The target is the recombinase zinc beta ribbon domain-containing protein from Limosilactobacillus.

Target sequence: MTFEAIVRKTYTVDFLNKKRVKNEGIMPQYYVENDHPAIIPKSVFMQVQQIIKQRRNGITTKNGKHRRLNGKYCFSQKVFCGKCGDILQRNMWYRPEKVAVWRCASRIKRSKIGRRCMIRNIKEPLLKEATIEAFNQLIEGHELANKQIKANIMKVIENSKGPTLDQIDQQLEEVQMKLIQAANQHQDCDALTQQIMDLRKQKEKVQSRETDQQAKLHSLDEINKLVELHKYGLVDFDEGLVRRLVYKITIFQRYMEFTLKDGEVIRVNM

Starting minibinder: QSSSSESKELYEEAESLLKELRKEAKKSPKADEKIRKQIRFLSFLLALLDDSNPNIIQLIIDALKEIQKEIKKINKQ

This is the structural model for those sequences.
Amino acid sequence: MTFEAIVRKTYTVDFLNKKRVKNEGIMPQYYVENDHPAIIPKSVFMQVQQIIKQRRNGITTKNGKHRRLNGKYCFSQKVFCGKCGDILQRNMWYRPEKVAVWRCASRIKRSKIGRRCMIRNIKEPLLKEATIEAFNQLIEGHELANKQIKANIMKVIENSKGPTLDQIDQQLEEVQMKLIQAANQHQDCDALTQQIMDLRKQKEKVQSRETDQQAKLHSLDEINKLVELHKYGLVDFDEGLVRRLVYKITIFQRYMEFTLKDGEVIRVNM
Amino acid sequence: QSSSSESKELYEEAESLLKELRKEAKKSPKADEKIRKQIRFLSFLLALLDDSNPNIIQLIIDALKEIQKEIKKINKQ
């Protein structure tokens, strides 16, 4: 599958562009040409975007203007040349088509002998496509990690193999009948009373465990829903994810390296 | 829940554990691609979350601890 085929399949529905965009006309026009219907509801998209916005910036204050994100160029100050170490800068090219291109500063300023950088120029659509691929590699571990999370939950359930609530209730009923008999016969009830108290404590512990298990299963379902929402983020470029996850991008002749803020490095072949 | 301080501590615990696991996985030539992919995904999931999701953060921590045990087994052969 080629980069061109991937780019054609990564066109998106424009909800995000309405909220984020006053940029050059390239991004809105690019997304408008993608006529794929929205696969998830608009309200779900807006909830995810609101969560990302809150984590990134919080709510814009009234004293400030509408905050201008570095987000028109979320790659600004993040893209570096792997050969010379200098920064890549964004330039608009107009021939044959209008496109943003990222070029090493040393290629522009020192094209003469001695310090000319020969690293390739990167068109912004290619940089965005490589970013989506890097995030796809993060998602590749979802199935394996999800199996591990589910297995951990199931171990907790299995390790609570003690009696069920029904069995405890049955045992309580039996001991209560014995207590009534012993009391009617004026016998010592201390041991039976203690058994009842122990069973009631056990019942409370089992009920609490089942509540915790249901919360964990609900949380696993939320993880799965969150991954499904980012399924379209994997097709669509998301500036917020770049700001949250990417520390720097290093350009080499045949690949890019995405260094994440937590130190992980992802390689994307070009 | 209402305990944002507890959630923040859990988030910081998860970040610390991720950092530790990356170091251990780099030192282990026997750590396979499955382990690295799991660590990558859990890191991605944590970055999507904030400190308001303590139950999910705890699931991530539990999964990271299981991966840590697996790496330690591999290293002790």
């Amino acid at each position: 599958m080629t980069f061109e085929a991937i780019v054609r399949k990564t066109y998106t529905v424009d909800f995000l562009n309405k909220k984020r965009v006053k940029n050059e006309g390239i991004m809105p026009q690019y997304y408008v040409e993608n006529d794929h219907p929205a696969i998830i509801p608009k309200s779900v998209f807006m909830q995810v975007q609101q969560i990302i916005k809150q984590r990134r910036n919080g709510i814009t204050t009234k004293n400030g203007k509408h905050r201008r994100l570095n987000g028109k160029y979320c790659f600004s100050q993040k893209v570096f040349c792997g050969k010379c170490g200098d920064i890549l800068q964004r330039n608009m090219w107009y021939r044959p088509e209008k496109v943003a291109v990222w070029r090493c500063a040393s290629r522009i300023k020192r094209s003469k002998i001695g310090r000319r950088c020969m690293i390739r120029n990167i068109k912004e659509p290619l940089l965005k496509e490589a970013t989506i691929e890097a995030f796809n590699q993060l998602i590749e571990g979802h199935e394996l990690a999800n199996k591990q999370i589910k297995a951990n939950i199931m171990k907790v359930i299995e390790n609570s193999k003690g009696p069920t609530l029904d069995q405890i209730d049955q045992q309580l009923e039996e001991v209560q009948m014995k207590l009534i008999q012993a009391a009617n016969q004026h016998q010592d009830c201390d041991a039976l009373t203690q058994q009842i108290m122990d069973l009631r404590k056990q019942k409370e512990k089992v009920q609490s465990r089942e509540t915790d298990q249901q919360a964990k299963l609900h949380s696993l379902d939320e993880i799965n829903k969150l991954v499904e929402l980012h399924k379209y983020g994997l097709v669509d470029f998301d500036e917020g994810l770049v700001r949250r996850l990417v520390y720097k991008i290093t350009i080499f002749q045949r690949y890019m390296e995405f260094t994440l803020k937590d130190g992980e490095v992802i390689r994307v072949n070009m | 829940q209402s305990s944002s301080s507890e959630s923040k501590e859990l988030y910081e615990e998860a970040e610390s554990l991720l950092k530790e696991l990356r170091k251990e996985a780099k030192k282990s030539p026997k750590a396979d691609e499955k382990i690295r992919k799991q660590i990558r995904f859990l890191s991605f999931l944590l970055a999507l979350l904030d400190d308001s999701n303590p139950n999910i953060i705890q699931l991530i921590i539990d999964a990271l601890k299981e991966i840590q045990k697996e790496i330690k087994k591999i290293n002790k052969q």

All structures are computer models, and the effects on binding are predicted from them, not measured.

The first design gives the binder arginine in place of Lys26 and phenylalanine in place of Ser43, and the takeaway is a large gain in predicted binding. On helix 2, Ser43 hydrogen-bonds to the target's Asp262, whereas Phe43 lies against that residue and target Leu138, Leu245 and Leu260, and the binder shifts. Arg26, on helix 1, only grazes the target, so covering those leucines is the likelier cause, though neither mutation is tested alone. Both carry forward.

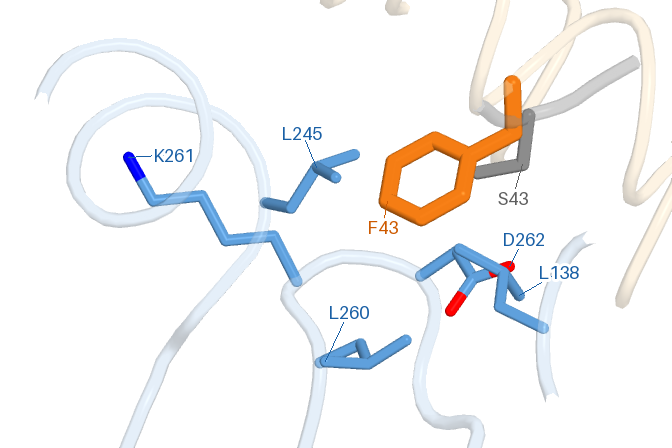
Phenylalanine (orange) in place of Ser43 (gray), with target Leu138, Leu245, Leu260 and Asp262 (blue). Only one of the repeated predictions is pictured each time, with dashes for its possible hydrogen bonds; the text follows the consensus of the predictions, so the two can differ.

With tyrosines in place of Phe41 and Leu42, predicted binding is about the same as for the running best. Both helix 2 positions keep their target partners, including Ile149, and Tyr41 adds target Ile139. Contacts elsewhere come and go, and neither mutation is kept.

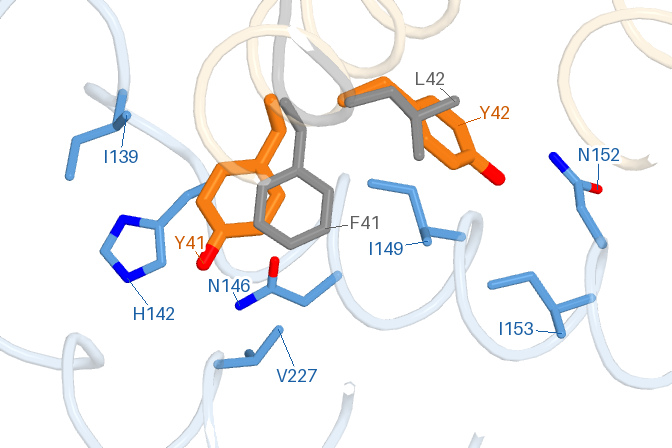
Tyrosines in place of Phe41 and Leu42, with target Ile139, His142 and Ile149.

The model suggests that serine in place of Phe43, with valine in place of Ile56, loosens binding. On helix 3, Val56 meets the same target residues as isoleucine: Ser219, Glu222 and Ile223. Ser43, however, merely brushes target Leu245, and the binder moves. Losing the ring probably explains the decline, and the running best stands.

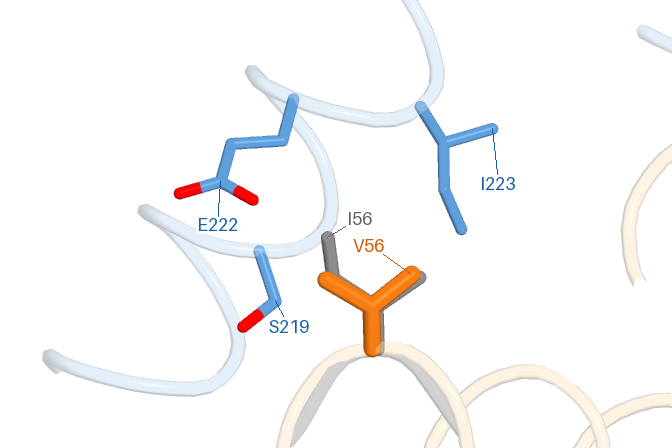
Valine in place of Ile56, the old binder overlaid on the new pose, with target Ser219, Glu222 and Ile223.

For tryptophan in place of Leu48 and glycine in place of Asn55, predicted binding holds steady. At the end of helix 2, Trp48 reaches beyond target Leu241 to Leu226, His230 and Leu234, while position 55 skims target Ser219 either way. The contacts don't explain why the extra packing earns nothing. Neither mutation stays.

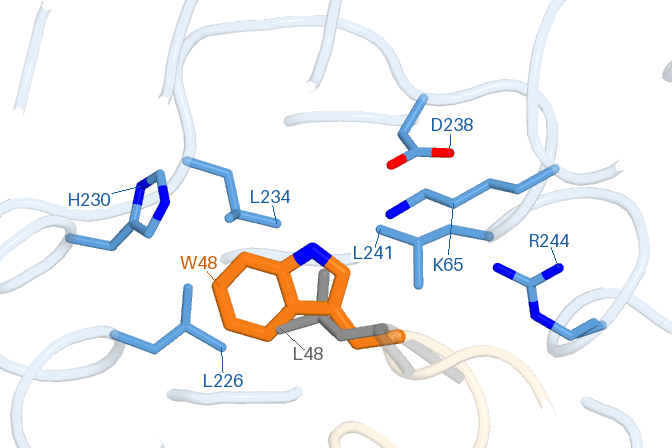
Tryptophan in place of Leu48, with target Leu226, His230, Leu234 and Leu241.

With glutamine in place of Leu42 and tyrosine in place of Phe43, predicted binding is far weaker than for the running best. The binder cannot be placed reliably, so its new contacts are unknown. Both mutations add polar groups where the old side chains meet hydrophobic target residues, Ile149 and the leucine patch respectively, which may be the trouble. Both are dropped.

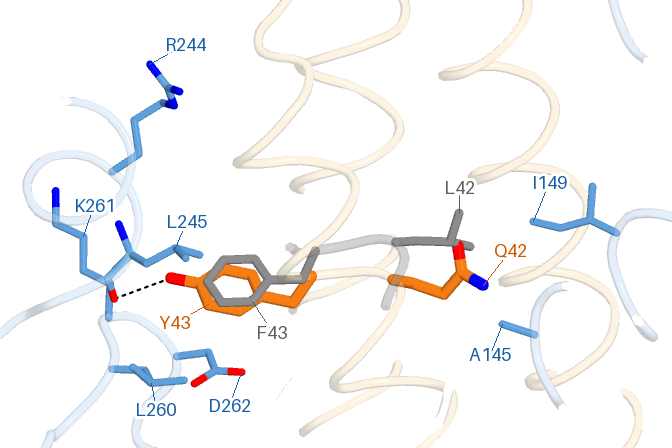
Glutamine in place of Leu42 and tyrosine in place of Phe43, with target Ile149, Leu245 and Leu260.

The modeled complex suggests that tyrosines in place of Phe43 and Ala47 greatly loosen binding. Tyr43 keeps the ring's partners and adds hydrogen bonds to the target backbone at Leu245 and Lys261. Tyr47 still touches target Leu245 and reaches Asp262, but loses alanine's backbone hydrogen bond to target Arg244. The binder shifts, perhaps because rings a helical turn apart crowd this surface. The design is set aside.

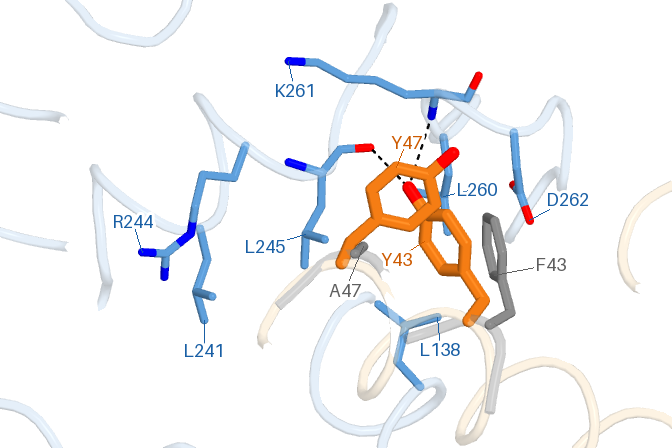
Tyrosines in place of Phe43 and Ala47, with target Arg244, Leu245, Lys261 and Asp262.

For isoleucine in place of Ala47 and leucine in place of Ile56, the upshot is a steep fall in predicted binding. No dependable arrangement emerges. Ala47 sits close enough for its backbone to bond to target Arg244, so a branched side chain may not fit, although this design cannot separate the mutations. Neither is retained.

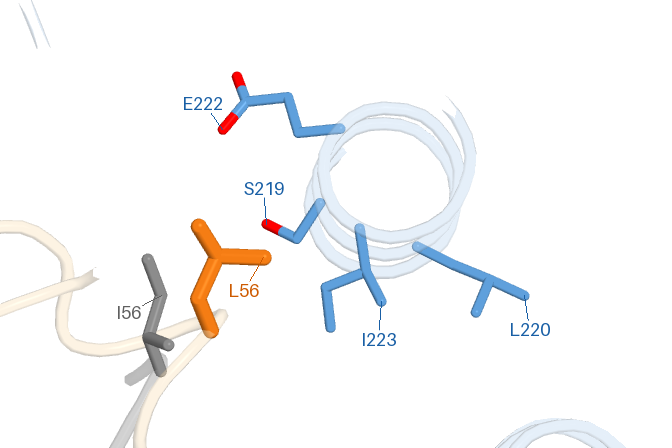
Leucine in place of Ile56, with target Ser219, Glu222 and Ile223.

With valine in place of Lys19, leucine in place of Phe41 and arginine in place of Gln68, predicted binding is stronger than for the running best. Leu41 keeps the ring's contacts with target His142, Ala145, Asn146 and Val227, so an aliphatic side chain seems sufficient. Val19, on helix 1, comes just within reach of target Lys261 and Asp262, and position 68 stays off the interface. No mutation clearly deserves the credit, and all three carry forward.

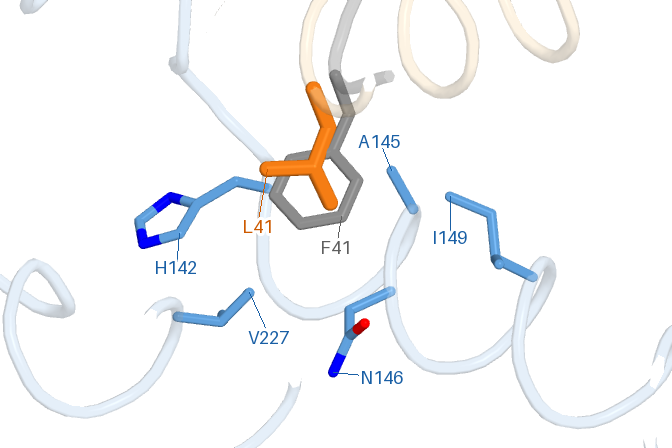
Leucine in place of Phe41, with target His142, Ala145, Asn146 and Val227.

In the model, asparagine in place of Leu41 and glutamate in place of Asp62 loosen binding. Asn41 touches target His142 and Ile149 but gives up Ala145, Asn146 and Val227. On helix 3, Glu62 preserves the salt bridge to target Lys216 and adds Val156, so I suspect the polar amide at the largely hydrophobic site around position 41. Both mutations are discarded.

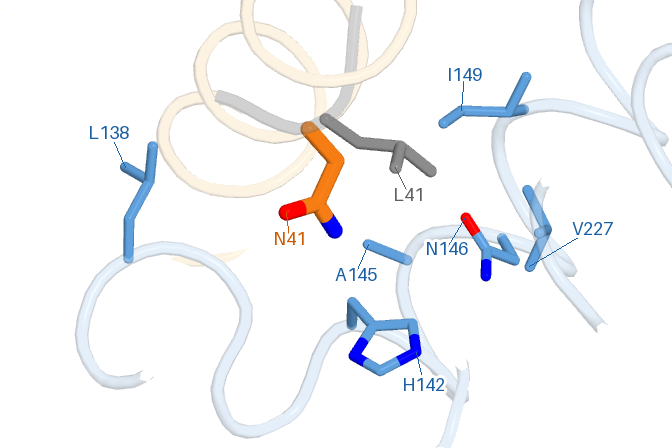
Asparagine in place of Leu41, with target His142, Ala145, Ile149 and Val227.

For serine in place of Arg22 and glycine in place of Ala47, the takeaway is that predicted binding improves. Position 22 trades a salt bridge with target Glu264 for a hydrogen bond to Asp262, and the binder's Arg26 now bonds to that aspartate's backbone. Gly47 gives up packing against target Leu245 but keeps its bond to Arg244, which the backbone of binder Leu49 also picks up. Smaller residues may let both helices settle closer. The pair joins the running best.

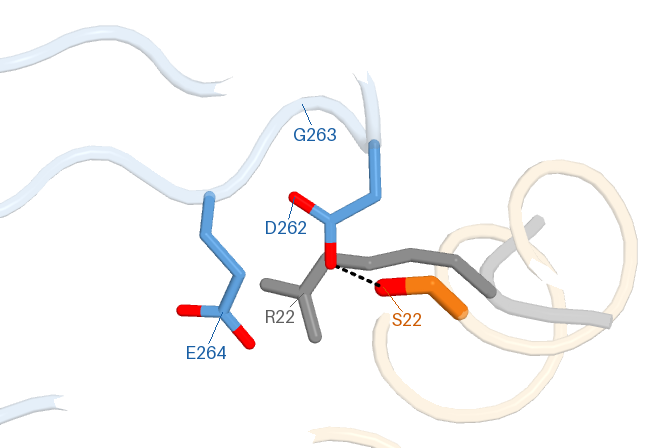
Serine in place of Arg22, with target Asp262, Gly263 and Glu264.

With valine in place of Leu41 and lysine in place of Leu45, expected binding is far weaker. The binder's position becomes uncertain. In the running best both leucines meet target Val227, and Leu45 also meets Leu226, so shortening one and charging the other plausibly disrupts a hydrophobic seam. The leucines stay.

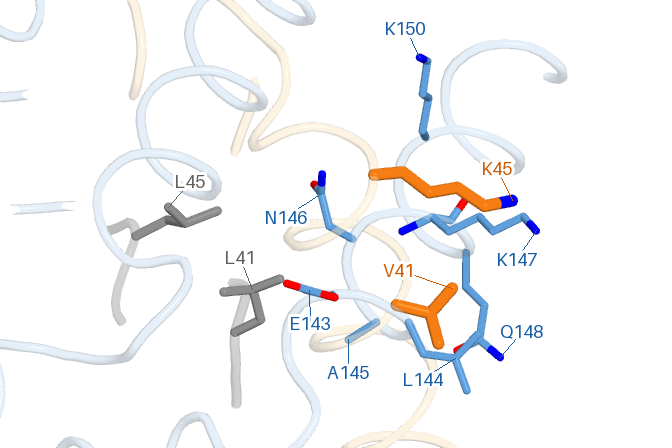
Valine in place of Leu41 and lysine in place of Leu45, overlaid on the earlier pose, with target Ala145, Asn146 and Gln148.

The model suggests that lysine in place of Pro29, asparagine in place of Lys37 and leucine in place of Ile56 leave binding essentially unchanged. Loop position 29 makes no lasting contact, position 37 remains at the fringe near target Glu140, and Leu56 keeps isoleucine's partners. That tolerance points to Ile47 as the likelier problem in the earlier pairing with Leu56. None of the three is adopted.

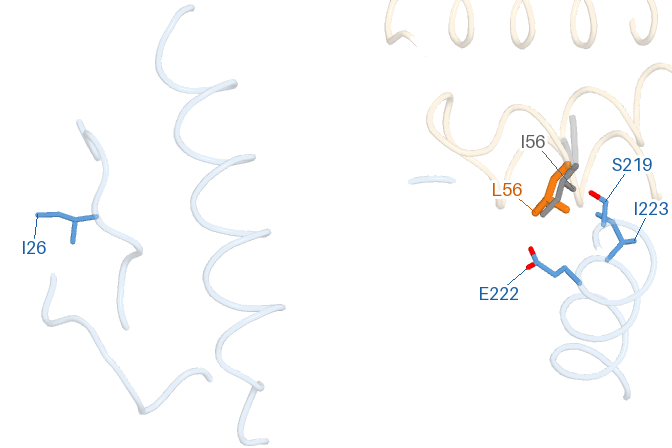
Leucine in place of Ile56, beside target Ser219, Glu222 and Ile223.

For asparagine in place of Arg26 and phenylalanine in place of Gly47, predicted binding deteriorates sharply. There is no trustworthy complex to inspect. Asparagine cannot reproduce arginine's salt bridge to target Glu264, and a ring at position 47 probably obstructs the close approach to target Arg244. The running best is unchanged.

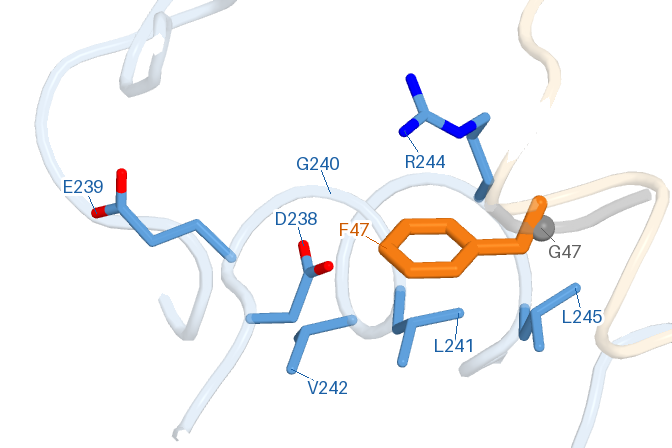
Phenylalanine in place of Gly47, overlaid on the earlier pose, with target Leu241, Arg244 and Leu245.

With alanine in place of Arg26, leucine in place of Lys34 and tryptophan in place of Leu45, computed binding is weaker than for the running best. Ala26 loses arginine's hold on target Asp262, Gly263 and Glu264. Position 34 moves from target Gln148 to Leu144 and Ala145, while Trp45 keeps target Val227 and exchanges Leu226 for Ile149 and Ile223. The new packing may not repay the lost polar bonds, and none of these mutations is kept.

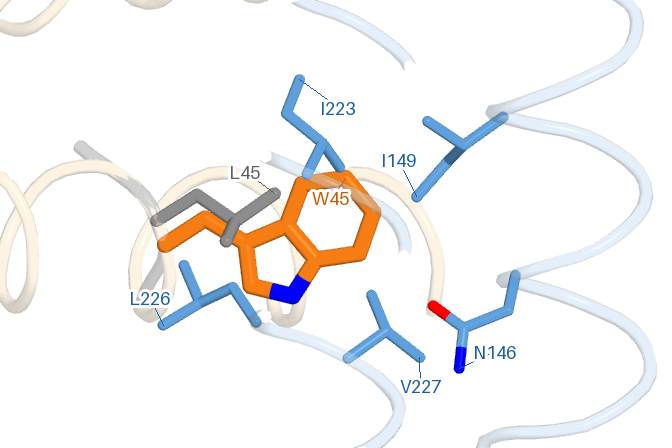
Tryptophan in place of Leu45, with target Ile149, Ile223, Leu226 and Val227.

In the modeled complex, aspartate in place of Glu12 and asparagine in place of Lys37 make no real difference to binding. Position 12, on helix 1, stays off the interface, and either side chain at 37 only skims target Gly141 and Ala145, so little seems at stake. Neither carries forward.

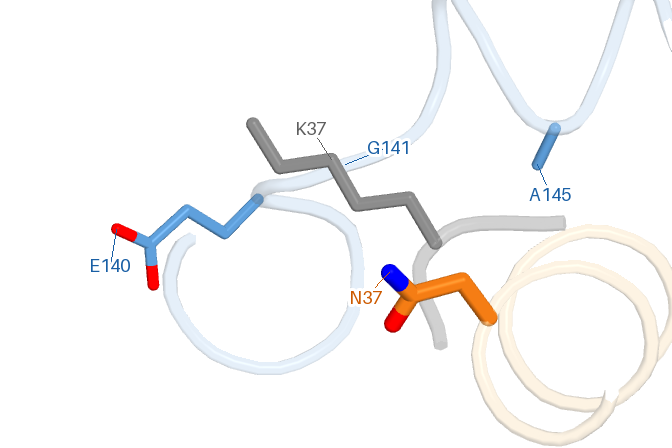
Asparagine in place of Lys37, with target Glu140, Gly141 and Ala145.

For glutamate in place of Phe44 and aspartate in place of Leu59, the upshot is a large loss of predicted binding. The model finds no convincing placement. In the running best, Phe44 rests against target Ile139, His230 and Leu241, and Leu59 nestles among target Ile153, Leu220 and Ile223. Burying carboxylates there would probably be costly, and both mutations are dropped.

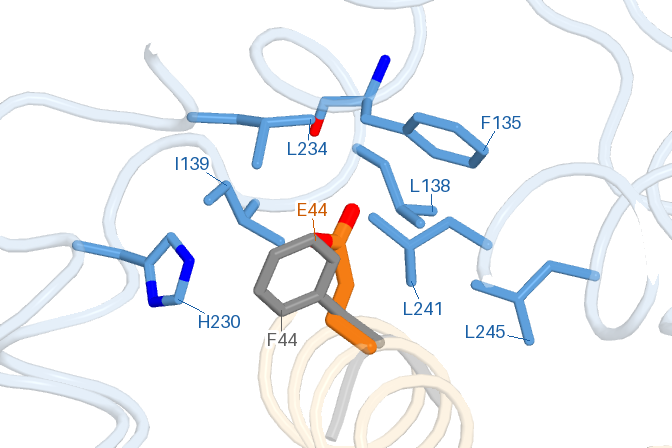
Glutamate in place of Phe44, overlaid on the earlier pose, with target Ile139, His230 and Leu241.

The best design overall carries Val19, Ser22, Arg26, Leu41, Phe43, Gly47 and Arg68. Its interface is modeled with confidence, and it is predicted to bind far better than the start.

Final sequence: QSSSSESKELYEEAESLLVELSKEARKSPKADEKIRKQIRLLFFLLGLLDDSNPNIIQLIIDALKEIRKEIKKINKQ

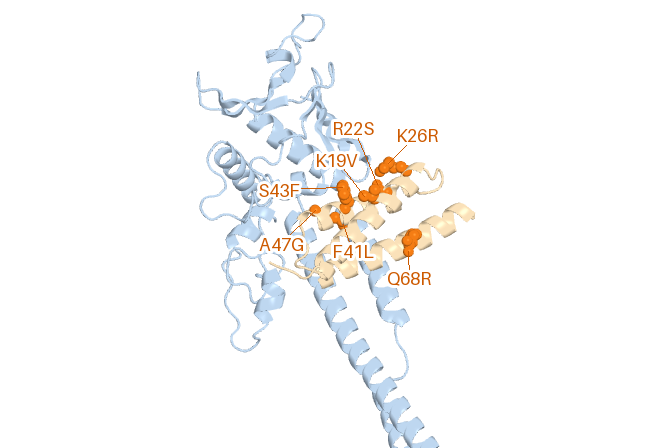
The final complex, with the target pale blue, the binder pale orange and side chains that differ from the start as orange spheres.

Against this target, the predictions favor a hydrophobic helix 2: phenylalanine at binder position 43 against target Leu245 and Leu260, leucine or an aromatic ring at 41, and nonpolar side chains at 42, 44, 45 and 48. Helix 3 supports it with Leu59 and an aliphatic residue at 56, both against target Ile223. Position 47 appears to need glycine or alanine, leaving its backbone free to bond to target Arg244. Around this core, the favored design uses polar side chains, with Ser22 and Arg26 engaging the target from Asp262 to Glu264, Gln38 bonding to target Gln148 and Asn152, and Asp62 pairing with target Lys216.

Because the mutations come in groups, the cautions are inferences: avoid bulk at binder position 47, serine or tyrosine at 43, amides at 41 and 42, charges at 44, 45 and 59, and the loss of Arg26. Larger rings at 42, 45 or 48 bring no predicted gain in the combinations tried.